Client: An exposed phenylalanine sits on a helix of my target, the hydrogenase maturation peptidase HycI from a Candidatus Bathyarchaeota archaeon, and my 67-residue minibinder lies across it.

The target sequence: MELVKQLREWLAGAEKVVVLGVGNPLRRDDAVGLAVARRLKELGADAIEGVCVLEAGSAPENLLGKVVSLKPSHVIIVDAAAHGSRPGSIRLIRPGDARSAHLVSTHTLPLGFLCSYIEREARSRIIVIGIQPADIGLGEGLSPEVDLAARELAKLLYELLASRRPKCST

The starting binder: EPLYGDEPDPARYVLLKTVRFDDERAARRLAELFREEFDPEDYFAPVLFRRGGDYYVRFFLPRDRAQ

The predicted pose of the binder on its target:
């Protein structure tokens, strides 16, 4: 309930929203952000006016140019975030708080740095939705708690995006 | 091909990531932002180069942090 209210308020009046799903499909629950993005596309979120869903996978930096070119007012990044909660727990994380967080492996640029680039180049508001993983070992497939959270989050995001009122829908 | 920066000593640094752009200014701005946000004692300065009509930014991490 608090998550729904926070996201609704954050998205109020958003003209152009990019949803960026981050994750490694070969690392169990580390794929959760990608799973949310895929489910959003299956629900038809890309057909919502002013919404674009991107599956960044394990290399979100490769989409920086594309994200900036879309000139989004708002960017939602979905990723696994291992910070002391029950598996499948969802947290809203500000980009500045993600700057030094260890949300991803050492094989990628820090998420906070990528957010800084997008904020500077597109002047977007950014929020990170972190889902607590249970298992990030090698392998495919989400754990049950994380899979449930991904399905519920995708449904929630779809409903919030579809029901928002862009200030300047052109 | 090299536009700025020198490749670091491979005994001390490993490649963290290479990012490709089709636009030099976008690549340069990413490299400049990295230098603004990260302490050079923690990371080696990014290297910008052109190859095959594209622009690449390489980022490096000290070996003792590349676990």
């Amino acid at each position: 309930m608090e998550l729904v209210k926070q996201l609704r308020e954050w998205l109020a009046g958003a003209e152009k929203v990019v949803v960026l799903g981050v994750g490694n499909p070969l690392r169990r629950d580390d794929a959760v952000g990608l799973a949310v993005a895929r489910r959003l596309k299956e629900l038809g979120a890309d057909a919502i006016e002013g919404v674009c869903v991107l599956e960044a996978g394990s290399a979100p930096e490769n989409l920086l140019g594309k994200v900036v070119s879309l000139k989004p007012s708002h960017v939602i990044i979905v990723d696994a975030a291992a910070h002391g909660s029950r598996p499948g727990s969802i947290r809203l994380i500000r980009p500045g708080d993600a700057r030094s967080a260890h949300l991803v492996s050492t094989h990628t640029l820090p998420l906070g740095f990528l957010c800084s680039y997008i904020e500077r180049e597109a002047r977007s508001r950014i929020i990170v939705i972190g889902i607590q993983p249970a298992d990030i070992g090698l392998g495919e497939g989400l754990s049950p708690e994380v899979d449930l959270a991904a399905r519920e989050l995708a449904k929630l995001l779809y409903e919030l995006l579809a029901s928002r009122r862009p200030k300047c829908s052109t | 091909e090299p536009l700025y920066g020198d490749e670091p000593d491979p005994a001390r640094y490993v490649l963290l990531k290479t990012v490709r752009f089709d636009d030099e200014r976008a690549a340069r701005r990413l490299a400049e932002l990295f230098r603004e946000e990260f302490d050079p004692e923690d990371y080696f300065a990014p290297v910008l180069f052109r190859r095959g009509g594209d622009y690449y930014v390489r980022f490096f991490l000290p070996r003792d942090r590349a676990q």

Consultant: That is the target's Phe113, which faces the binder's first helix along with Tyr117. Every structure and outcome here is a computed prediction, with no assay behind it.

Client: Take the binder's alanine 26 to isoleucine with leucine 30 to methionine. Ala26's backbone hydrogen-bonds to target Tyr117, and Leu30 rests against target Leu64, Phe113 and Tyr117.

Consultant: This variant is predicted to weaken binding sharply, and no reliable pose emerges. Either substitution could disturb the helix's fit.

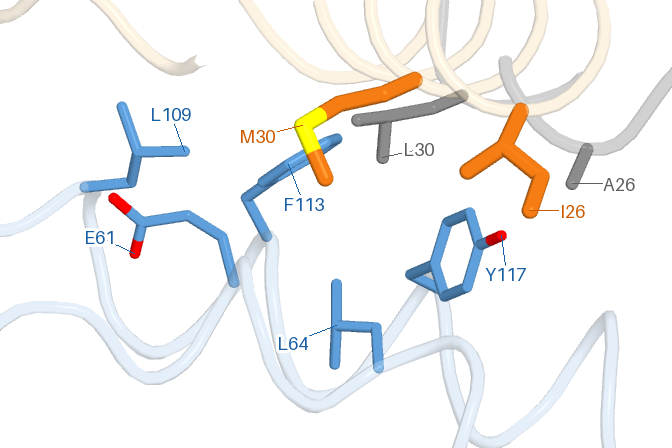
Leucine 30 to methionine and alanine 26 to isoleucine near target Leu64, Phe113 and Tyr117, with old side chains gray, new ones orange and target residues blue. Throughout, dashed lines are the polar contacts of just the one model drawn; the text goes by what most predictions agree on, which may be fewer bonds.

Client: What about leucine 33 to threonine with tyrosine 43 to methionine? Leu33 lies against target Phe113, Ser116, Tyr117 and Arg120, while Tyr43 grazes target Pro110.

Consultant: Predicted binding weakens greatly, with no dependable placement. Threonine is smaller, more polar and less suited to a helix, so it may be the cause.

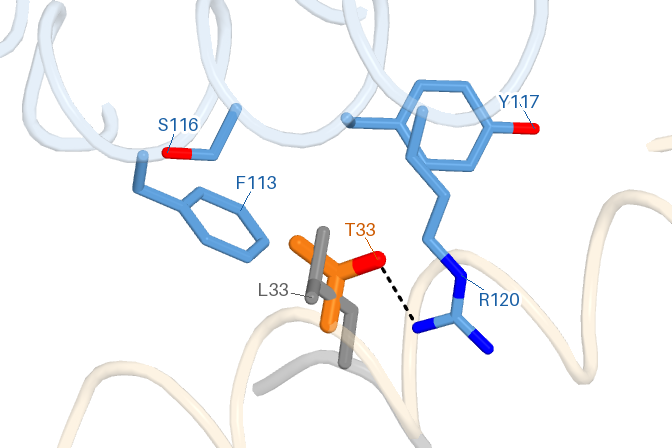
Leucine 33 to threonine beside target Phe113, Ser116, Tyr117 and Arg120.

Client: And that same leucine 33 to tryptophan, with arginine 65 to methionine in a loop clear of the target?

Consultant: The pair is predicted to weaken binding severely, leaving the pose uncertain. Tryptophan is hydrophobic, but perhaps too bulky here.

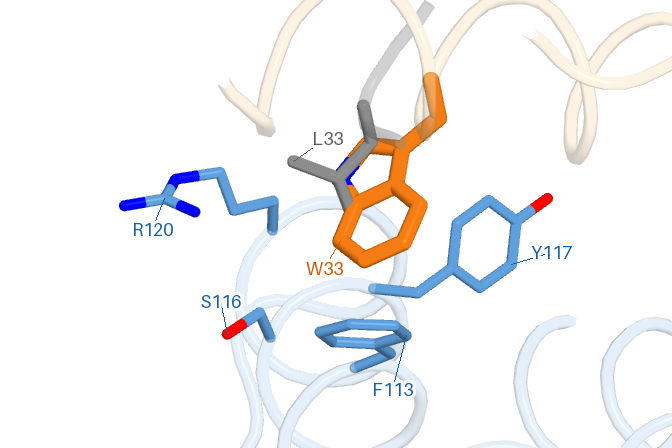
Leucine 33 to tryptophan beside target Phe113, Ser116, Tyr117 and Arg120.

Client: Consider lysine 17 to serine and arginine 29 to asparagine. The old residues form salt bridges with target Glu61 and Glu121, respectively.

Consultant: Together they are predicted to strengthen binding, and this becomes the current lead. Ser17 still touches Glu61, and Asn29 hydrogen-bonds to Glu121. Exposed salt bridges often contribute little, and shorter side chains may settle more easily, though neither substitution can be credited alone.

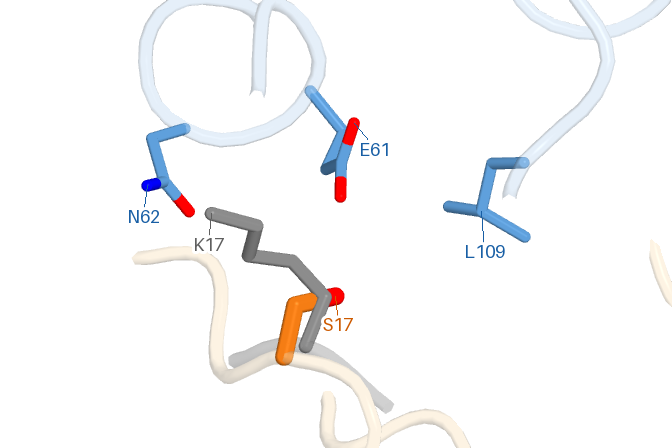
Lysine 17 to serine near target Glu61, Asn62 and Leu109, with the old binder laid onto the new pose.

Client: From that lead, phenylalanine 38 to valine and leucine 61 to serine? Phe38 meets target Pro110 and Phe113, and the binder's Leu61 brushes target Thr108.

Consultant: Predicted binding hardly moves, so the current lead stays. Ser61 has no lasting contact, and Val38 keeps only Phe113. Binder Tyr43 now leans on Pro110, possibly compensating.

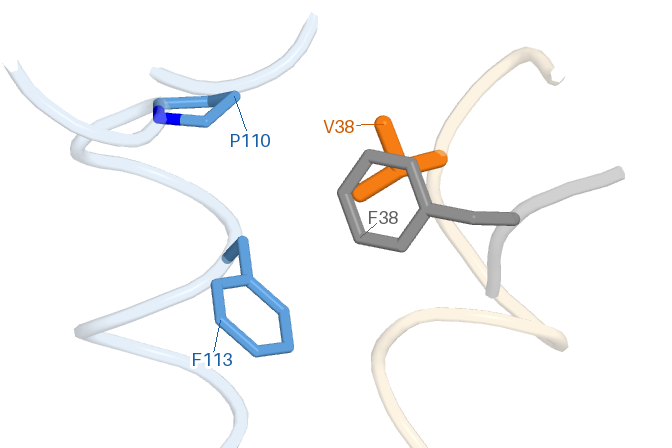
Phenylalanine 38 to valine beside target Pro110 and Phe113.

Client: Suppose alanine 27 to leucine joins leucine 30 to tyrosine. Ala27 just reaches target Tyr117, and Leu30 has its original hydrophobic neighbors.

Consultant: That is predicted to weaken binding drastically, without a trustworthy pose. Both side chains grow, plausibly crowding the helix against the target.

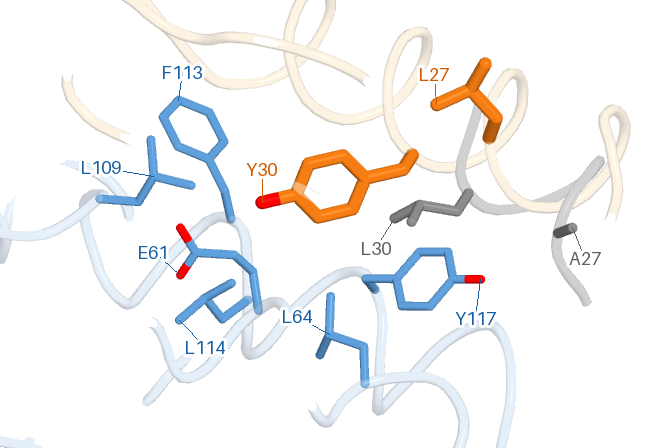
Leucine 30 to tyrosine and alanine 27 to leucine near target Leu64, Phe113 and Tyr117.

Client: How about leucine 30 to phenylalanine at that same spot, with glutamate 36 to valine? Glu36 forms a salt bridge with target Arg120.

Consultant: Binding is predicted to weaken substantially. Phe30 keeps leucine's partners, but Val36 loses the bridge and binder Phe21 leaves target Gly65. The ring may distort the fit, or valine may unsettle the helix.

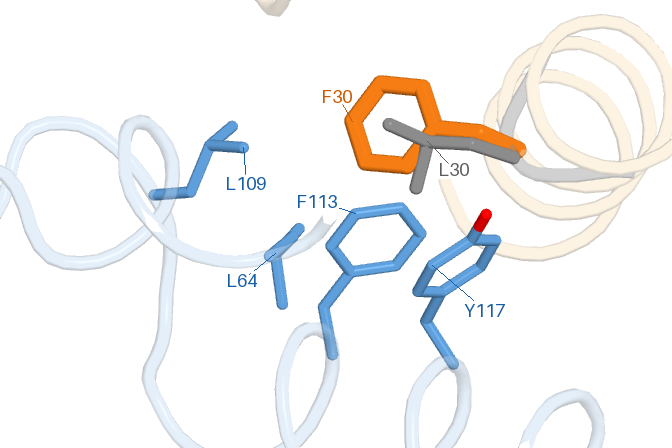
Leucine 30 to phenylalanine among target Leu64, Leu109, Phe113 and Tyr117.

Client: What of serine 17 to glutamate with alanine 27 to isoleucine? Ser17 touches target Glu61, and Ala27 skims target Tyr117.

Consultant: They are predicted to weaken binding heavily, and the binder cannot be placed with confidence. Glu17 could repel Glu61, while Ile27 could be too large.

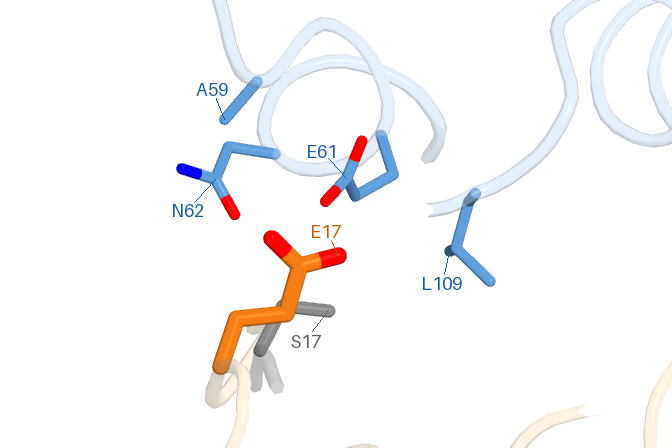
Serine 17 to glutamate near target Glu61, Asn62 and Leu109, with the variant laid onto the earlier design's pose.

Client: And phenylalanine 21 to isoleucine with phenylalanine 34 to leucine? Phe21, on a strand, covers target Leu64, Gly65 and Tyr117, while Phe34 meets target Phe113.

Consultant: Expect a large weakening in predicted binding. Leu34 retains Phe113, but Ile21 loses Leu64 and only grazes the others. Isoleucine probably lacks the reach, although Leu34 may share the blame.

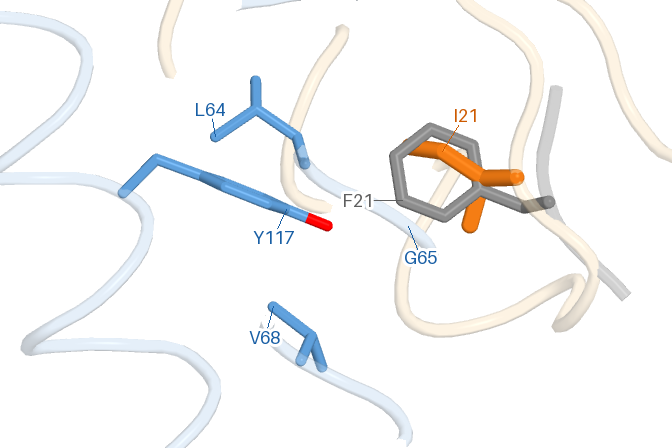
Phenylalanine 21 to isoleucine near target Leu64, Gly65, Val68 and Tyr117.

Client: Take alanine 26 to leucine with phenylalanine 38 to methionine. Ala26 has its backbone bond to target Tyr117, and Phe38 contacts target Pro110 and Phe113.

Consultant: This pair is predicted to strengthen binding and is carried into the current lead. Leu26 keeps the bond and also reaches target Val68 and Glu121, while Met38 preserves both contacts. The added packing is a plausible reason, though it is not isolated.

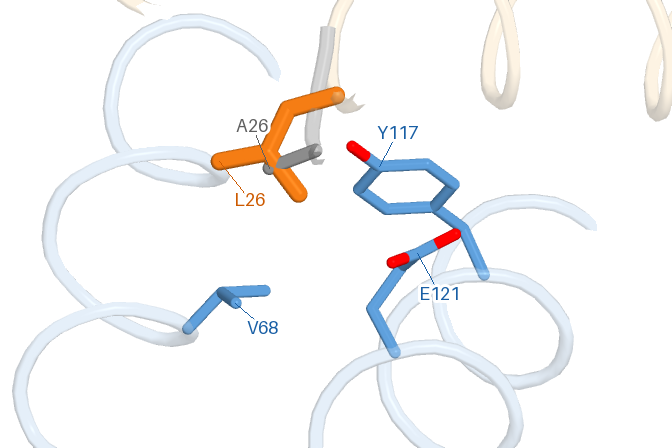
Alanine 26 to leucine beside target Val68, Tyr117 and Glu121.

Client: Now phenylalanine 21 to methionine, with tyrosine 55 to phenylalanine? Phe21 spans target Leu64, Gly65 and Tyr117, and Tyr55 has no steady partner on the target.

Consultant: Predicted binding is essentially unchanged, and neither is kept. Met21 gives up Gly65 but holds Leu64 and Tyr117, apparently having the reach that isoleucine lacks.

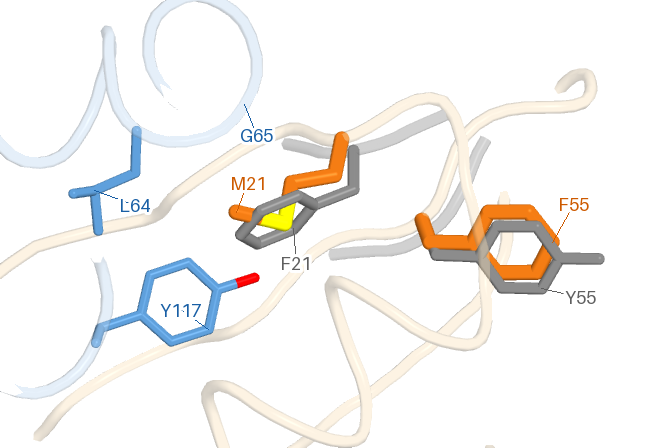
Phenylalanine 21 to methionine, in the variant with tyrosine 55 to phenylalanine, beside target Leu64, Gly65 and Tyr117.

Client: What if phenylalanine 21 to methionine comes with glutamate 41 to alanine, in a loop off the interface?

Consultant: The prediction is level again, so the current lead stands. Met21 makes the same contacts, and Ala41 adds none.

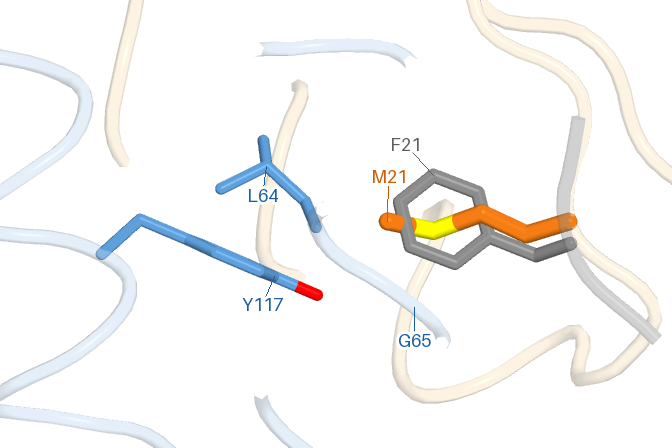
Phenylalanine 21 to methionine beside target Leu64, Gly65 and Tyr117.

Client: And phenylalanine 21 to methionine with proline 62 to arginine, a strand position without lasting target contact?

Consultant: This combination is predicted to strengthen binding and becomes the current lead. Met21 sits as before and Arg62 gains no partner, so contacts do not explain it. Since the other Met21 variants are neutral, position 62 may matter, perhaps because proline suits strands poorly.

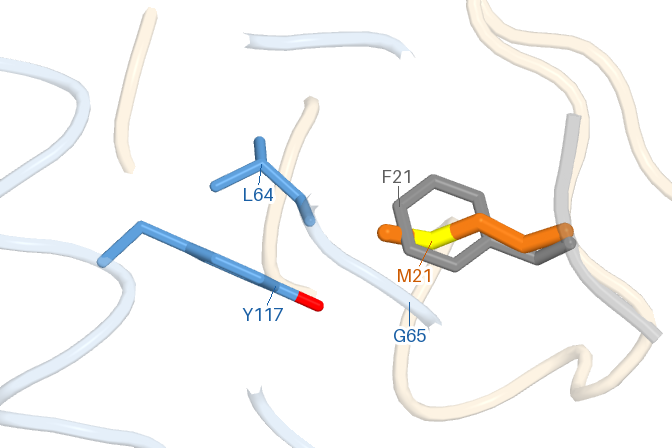
Phenylalanine 21 to methionine next to target Leu64, Gly65 and Tyr117.

Client: How about aspartate 6 to serine and phenylalanine 49 to glutamate? Neither old residue engages the target.

Consultant: Binding is predicted to stay about the same, and both are dropped. The new residues remain off the interface too.

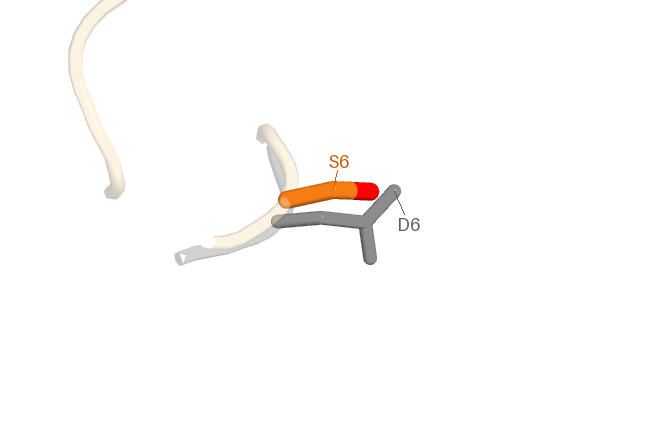
Aspartate 6 to serine, with no target residue close enough to draw.

Client: Threonine 18 to valine with phenylalanine 44 to serine? Thr18 brushes target Asn62, and Phe44 has no steady target contact.

Consultant: No real change is predicted, so the current lead holds. Val18, similar in shape to threonine, brushes Asn62 likewise.

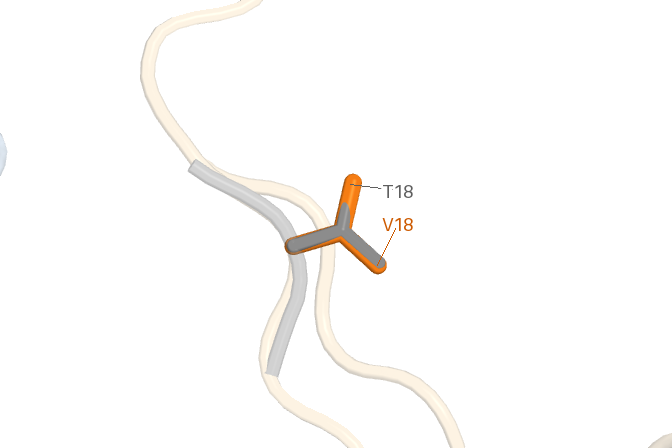
Threonine 18 to valine, with no target residue close enough to draw.

Client: Proline 2 to isoleucine with phenylalanine 49 to glutamate, both on strands clear of the target?

Consultant: They leave predicted binding much as it is and are not kept. Neither new side chain finds the target.

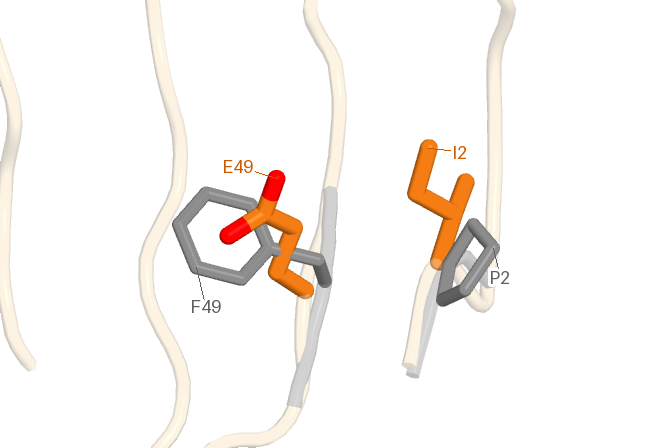
Proline 2 to isoleucine and phenylalanine 49 to glutamate, with no target residue close enough to draw.

Client: What if threonine 18 to valine, at the interface's fringe, joins phenylalanine 49 to glutamate, outside it?

Consultant: The predicted effect is negligible, and the current lead remains. Val18 again only skims target Asn62.

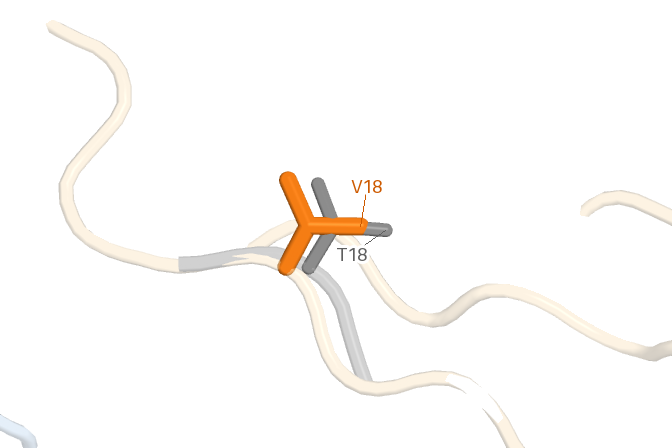
Threonine 18 to valine, with no target residue near enough to show.

Client: Consider glutamate 36 to arginine with aspartate 64 to glutamate. Glu36 pairs with target Arg120, and binder Asp64 is off the interface.

Consultant: Predicted binding holds steady, and neither is adopted. Arg36 puts like charges together, and binder Glu37 loses its bridge to target Arg99, but binder Leu33 and Tyr43 gain packing. These edge bridges therefore seem dispensable.

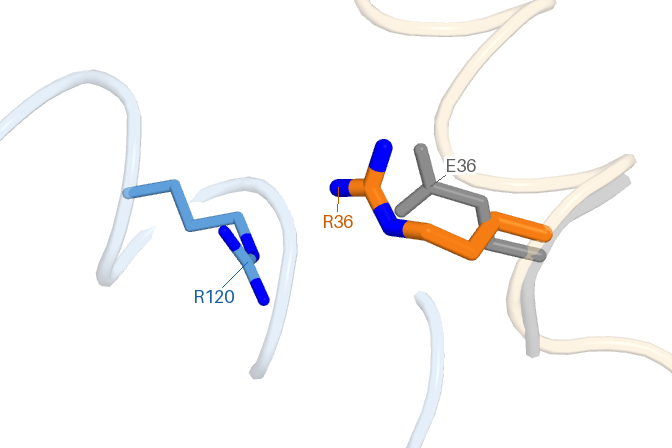
Glutamate 36 to arginine beside target Arg120.

Client: And asparagine 29 to tyrosine with leucine 33 to histidine? Asn29 hydrogen-bonds to target Glu121, and Leu33 nestles against target Phe113, Ser116 and Tyr117.

Consultant: This variant is predicted to weaken binding markedly, with no credible pose, and is set aside. A polar ring probably suits leucine's hydrophobic seat poorly, though Tyr29 may contribute.

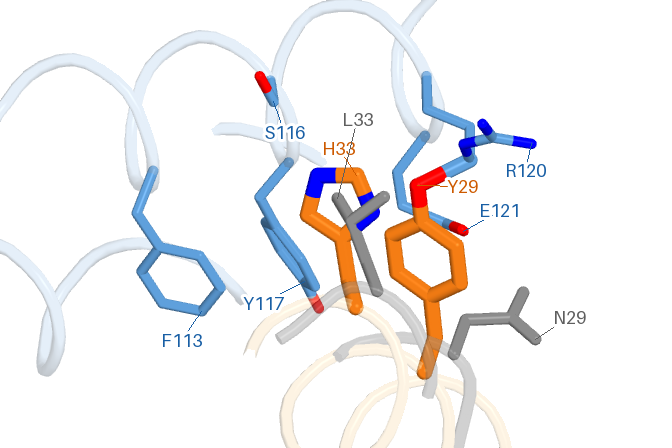
Leucine 33 to histidine and asparagine 29 to tyrosine near target Phe113, Tyr117, Arg120 and Glu121.

Client: Which design comes out best?

Consultant: The one carrying Ser17, Met21, Leu26, Asn29, Met38 and Arg62. It has a confidently modelled interface and is predicted to bind far more strongly than the start.

Its sequence: EPLYGDEPDPARYVLLSTVRMDDERLARNLAELFREEMDPEDYFAPVLFRRGGDYYVRFFLRRDRAQ

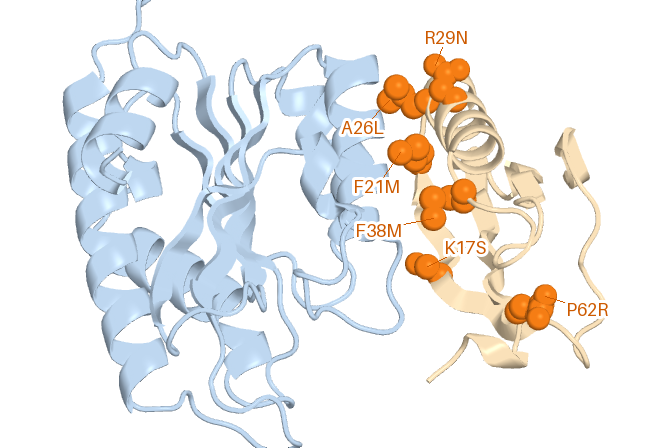
The whole final complex, with the target pale blue, the binder pale orange and side chains that differ from the start as orange spheres.

Client: So what does this target want?

Consultant: The predictions favor hydrophobic cover for the target's Leu64, Phe113 and Tyr117, centered on leucines at binder positions 30 and 33. Around those, they favor leucine at 26 toward target Val68, methionine or phenylalanine at 21, phenylalanine at 34, and methionine at 38 over target Pro110. At the rim, serine 17 and asparagine 29 hydrogen-bond to target Glu61 and Glu121, and arginine 62 accompanies a gain without touching the target.

They argue against replacing either central leucine, enlarging alanine 27, or putting isoleucine at 21 or an acid at 17. Because the substitutions come in pairs, these warnings are inferences, best supported at positions 30 and 33.